# Substitutions in a minibinder against a DJ-1/PfpI family protein

The target is a DJ-1/PfpI family protein from Microbacteriaceae.

Target sequence: MQATILLFDRFTALEAVGAHDALAGTPKMDVTFIAERVGPIRDDTRRLQLTADAALSEFPHPDIVVFPGGPGAQQHLVNGTVHQWLRAADCRAQWMLAIGSGSTVLAAAGLLRGVSVSATDTTGRLLREHGARPATQAVVIDGKYGTAADGADAGVLIRNVLHRRFHPPHHPIERNYT

Starting binder: PMEAFRRLSPRDQERVAAMARVLLRQAARAGPDSNMLPAIAEFLPRVIAEYRRARERRRARGEDDDDDDDDRRRR

All structures and binding changes here are computed predictions, not laboratory measurements.

## R15K, A30G and A54V

How would the binder substitutions R15K, A30G and A54V change binding? They are predicted to weaken it greatly relative to the starting design, the initial baseline. Originally, R15 forms a salt bridge with target D21, A30 rests against target Q49, and A54 grazes target A152 and D153. The variant cannot be placed reliably, so the cause is unclear.

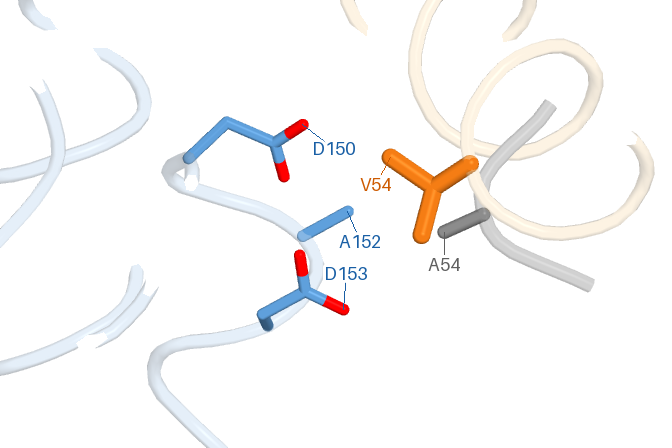
A54V near target D150, A152 and D153, with the old side chain gray, the new orange and target residues blue. The close-ups each come from a single predicted structure, whose polar contacts are dashed; the text goes by what most predictions agree on, which may be fewer bonds.

## F43D and Y51R

Is the effect of F43D and Y51R on affinity positive, negative or null? Strongly negative, in the prediction, with no dependable bound structure. In the baseline, F43 nestles against target A13, L14 and L48, and Y51 against target A152. Charged replacements probably suit these nonpolar surfaces poorly.

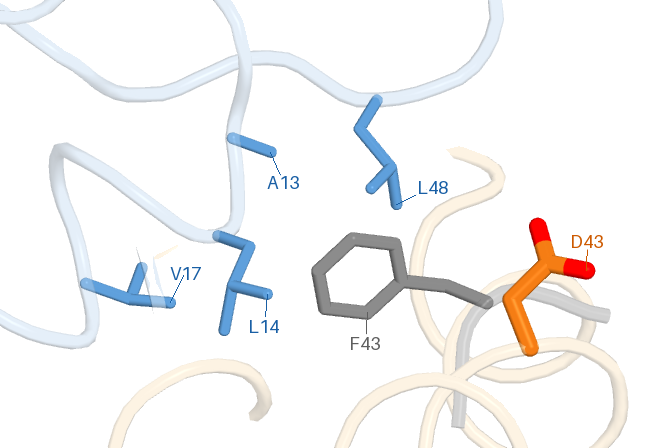
F43D, overlaid on the baseline's pose, with target A13, L14, V17 and L48.

## V22I, E50A and D69E

What is expected from V22I, E50A and D69E? Likely improved binding, and this variant becomes the baseline. The larger I22 keeps valine's contact with target V17 and also reaches H20 and D21. A50 gives up most contact with target L14 but removes a negative charge near target D150. Position 69 has no steady contact either way, while binder M36 gains target L48. Fuller packing, reduced repulsion or both may be responsible.

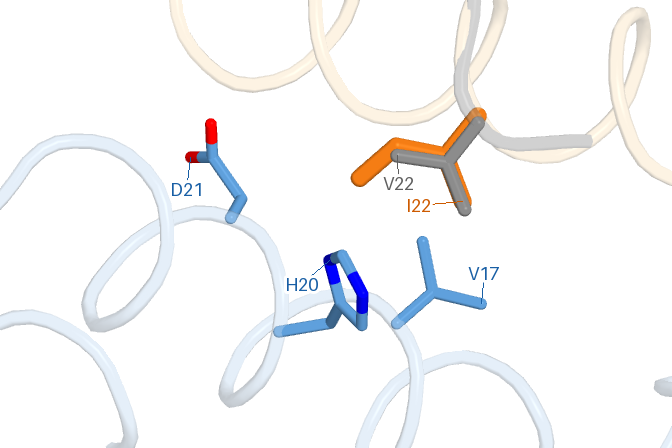
V22I with target V17, H20 and D21.

## A18G and Q26M

True or false: adding A18G and Q26M would outperform the baseline? True, binding is predicted to improve, and both join the baseline. M26 trades glutamine's hydrogen bond to the target T51 backbone for wider packing across F33, L50 and T51, which plausibly suits a flexible nonpolar chain. Position 18 still only brushes target D21. Binder R15 loses its salt bridge to target D21 but meets G155, while binder Y51 and A54 gain target L14 and A152, respectively. Neither substitution can be credited alone.

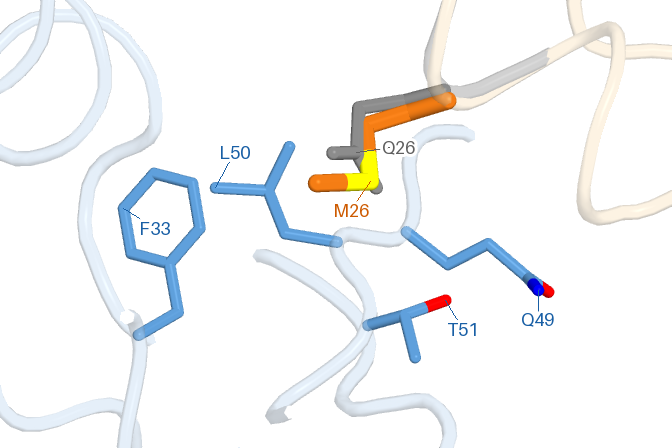
Q26M with target F33, Q49, L50 and T51.

## P45A, R46K and D66E

In which direction do P45A, R46K and D66E push binding? Predicted binding stays about level, so the baseline stands. Positions 45 and 46 have no lasting target contact before or after. E66 shifts its packing from target V156 to R159 and keeps the R159 salt bridge. Preserved charges may explain the tie, although binder A54 loses target A152 and binder D64 loses a hydrogen bond to target N160.

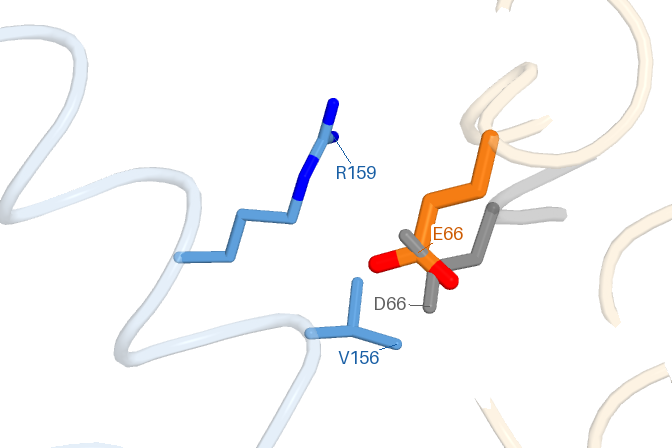
D66E with target V156 and R159.

## V47M and A54Y

How would V47M and A54Y change the interaction? They are predicted to weaken it and are dropped. Y54 reaches beyond target A152 to D153 and V156, but M47 retains little of valine's contact with target L14. Binder Y51 also loses that leucine. The added bulk may disturb neighboring packing.

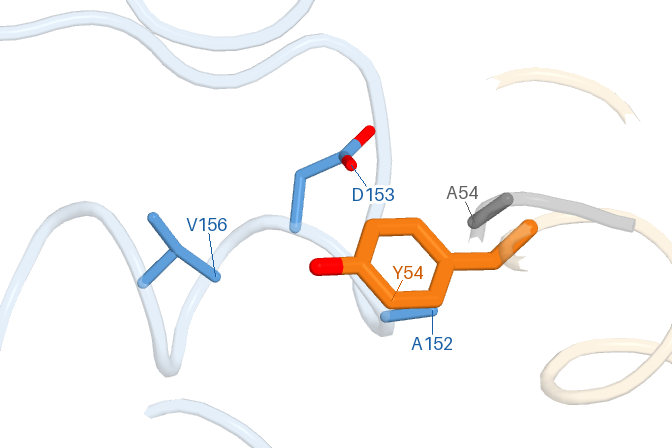
A54Y with target A152, D153 and V156.

## I22R, R29D and D66Y

Do I22R, R29D and D66Y have a positive, negative or null effect? The computed effect is strongly negative. R22 hydrogen-bonds to target H20 but loses V17 and D21. D29 gives up target T51 and the D53 salt bridge, and Y66 exchanges target V156 and the R159 salt bridge for contact with N160. Losing both charge pairs and nonpolar packing probably outweighs the gains.

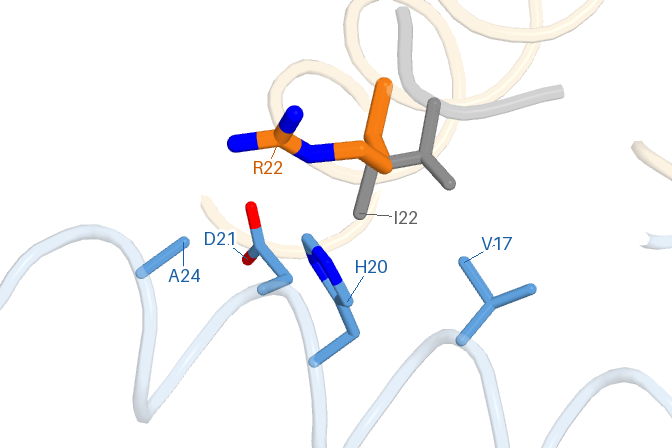
I22R with target V17, H20, D21 and A24.

## R15K and A30K

How should R15K with A30K compare with the baseline? Binding is expected to be badly impaired. K15 loses target G155 while remaining near the like-charged target R159. K30 only skims target P40 and Q49, whereas alanine sits against Q49. Both variants containing R15K fare poorly, but both also alter position 30, so the blame cannot be divided.

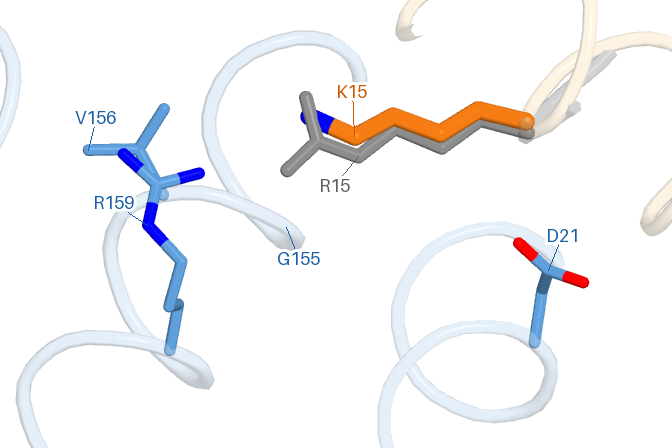
R15K with target D21, G155, V156 and R159.

## R11P and F43M

True or false: R11P with F43M would beat the baseline? False, it is predicted to fall far short. P11 removes a positive charge near target R159, but proline may distort its helix. M43 keeps target A13 and L14 yet misses L48, suggesting that phenylalanine spans this patch better.

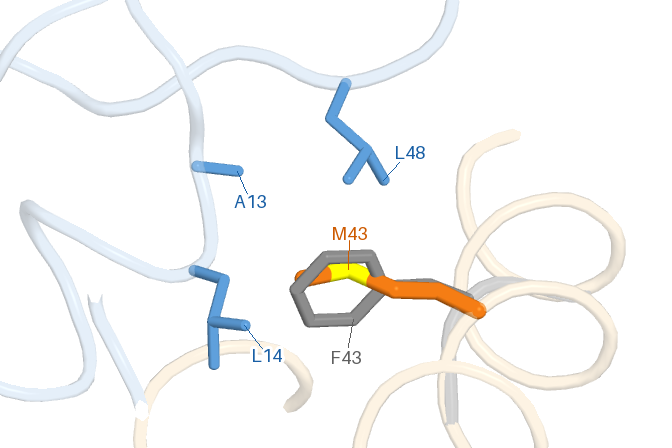
F43M with target A13, L14 and L48.

## M26T and R58E

Which way do M26T and R58E move binding? Sharply downward, as modelled. The shorter T26 holds target L50 but loses F33 and T51. Binder R58 lies against target A138 and V156 and pairs with D153, whereas E58 puts a like charge beside that aspartate. Lost packing and new repulsion could both contribute.

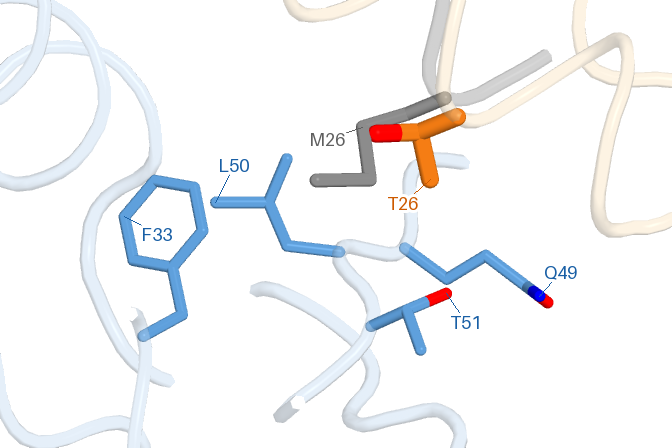
M26T with target F33, Q49, L50 and T51.

## R11K, A39L and R46M

What would R11K, A39L and R46M do to the interaction? They are predicted to weaken it severely, leaving no trustworthy pose. K11 conserves the charge near target R159, and R46 has no steady target contact to lose. A39 fits against target R47 and L48, so crowding by leucine is one possible cause.

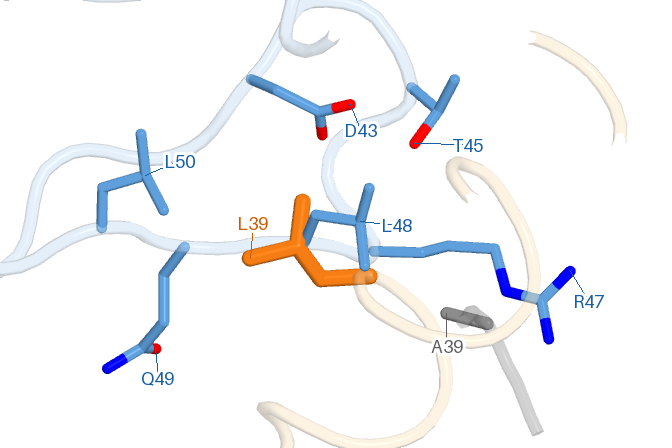
A39L, overlaid on the baseline's pose, with target D43, T45, R47, L48, Q49 and L50.

## R11Q and R29E

Are R11Q and R29E positive, negative or neutral for affinity? Negative, by prediction. Q11 removes a like charge near target R159, and binder R15 regains its salt bridge with target D21. However, E29 loses target T51 and the D53 salt bridge, while nearby binder M26 and A30 also shed contacts. This region appears to prefer a positive partner.

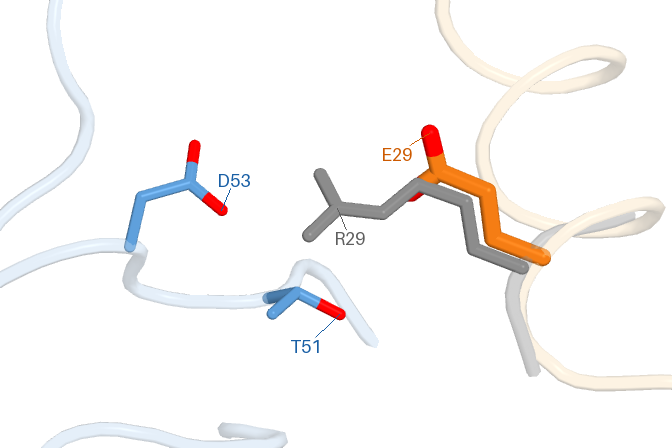
R29E with target T51 and D53.

## R15Y, E42Q and F43Y

True or false: R15Y, E42Q and F43Y would improve on the baseline? False, predicted binding is far poorer and the placement uncertain. Y15 replaces the arginine against target G155, Q42 cannot keep glutamate's salt bridge with target R47, and Y43 adds a hydroxyl to a ring that faces nonpolar target residues. Any of these might hurt.

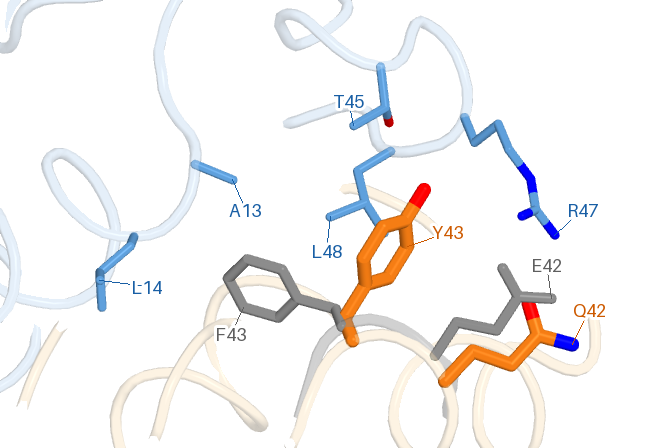
F43Y and E42Q, overlaid on the baseline's pose, with target A13, L14, T45, R47 and L48.

## A30N and Y51G

Where do A30N and Y51G send binding? Steeply downward, in the prediction. N30 swaps packing against target Q49 for a hydrogen bond to T51. G51 loses target L14 and scarcely reaches A152. Removing the ring probably leaves a gap, and glycine may also loosen the helix.

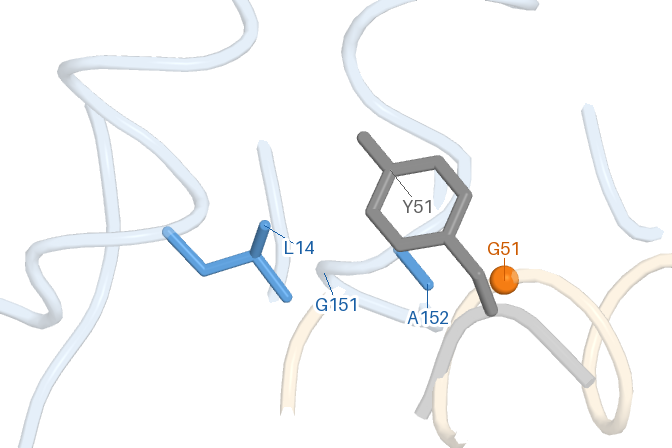
Y51G with target L14, G151 and A152.

## I22N, I40F and R58H

How would I22N, I40F and R58H affect binding? They are expected to weaken it greatly, and no reliable complex emerges. N22 brings polarity where isoleucine covers target V17, F40 enlarges a residue just grazing target L48, and H58 is unlikely to preserve arginine's salt bridge with target D153. Each is a plausible liability.

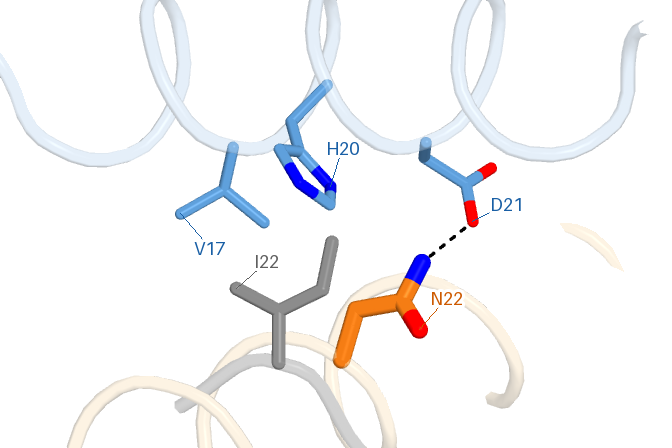
I22N with target V17, H20 and D21.

## M19Y and M36L

Is the effect of M19Y and M36L positive, negative or null? The modelled effect is strongly negative, with the binding geometry unresolved. In the baseline, M19 lies across target L14, V17 and G18, and M36 against target L48 and Q49. A rigid ring or branched chain may fit less well than flexible methionine.

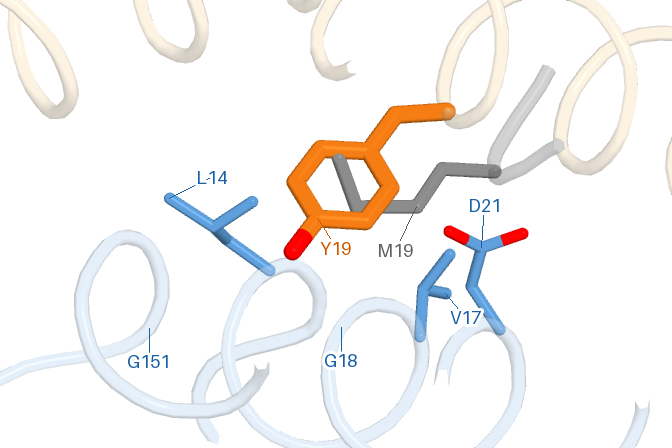
M19Y with target L14, V17, G18, D21 and G151.

## R46V and R58L

In which direction do R46V and R58L push affinity? Far downward, as computed, without a credible pose. R46 has no steady target partner, whereas L58 forfeits the charge that pairs with target D153. Every variant replacing R58 fares much worse, suggesting that it matters, though none changes it alone.

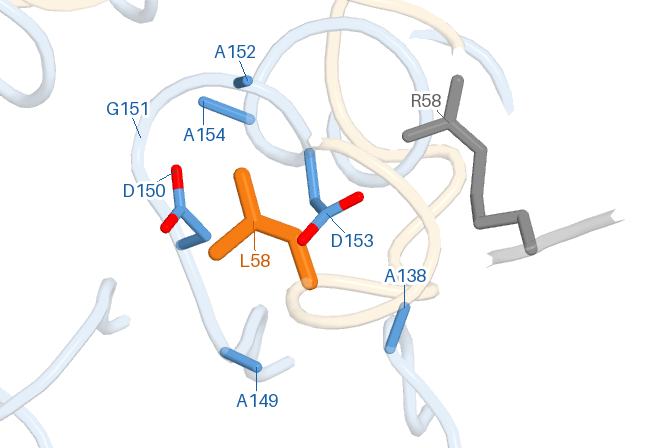
R58L, overlaid on the baseline's pose, with target A138 and A149 through A154.

## What the target wants

The best design carries A18G, V22I, Q26M, E50A and D69E, and is predicted to bind far better than the start.

Final binder: PMEAFRRLSPRDQERVAGMARILLRMAARAGPDSNMLPAIAEFLPRVIAAYRRARERRRARGEDDDDDEDDRRRR

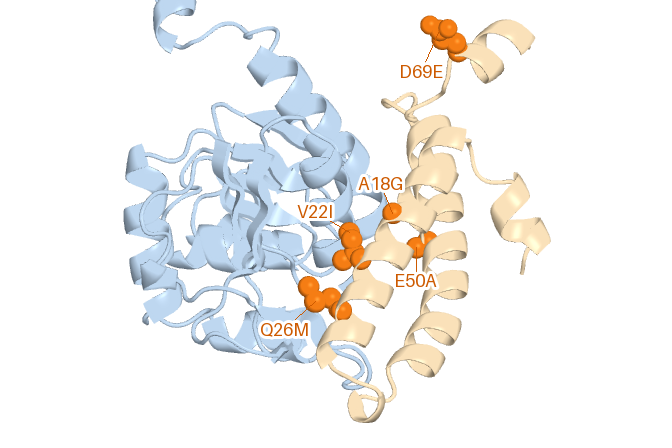
The final complex, with the target pale blue, the binder pale orange and side chains that differ from the start as orange spheres.

The predictions favor a nonpolar core, with binder M19, I22 and L23 around target V17, binder F43, V47 and Y51 around target L14, and binder M36 against target L48 and Q49. They also favor a long nonpolar side chain at binder position 26, reaching target F33, and small residues at binder positions 30, 39 and 54.

Around this core, they favor complementary charges: binder R29, R57 and R58 opposite target D53, D150 and D153, respectively, binder E42 opposite target R47, and acidic binder residues 64 and 66 near target R159.

Because substitutions come in groups, single-position lessons remain inferences. The patterns to avoid are polar or charged replacements in the core, extra bulk at the small positions, lost salt bridges, and acidic side chains beside target D150 or D153.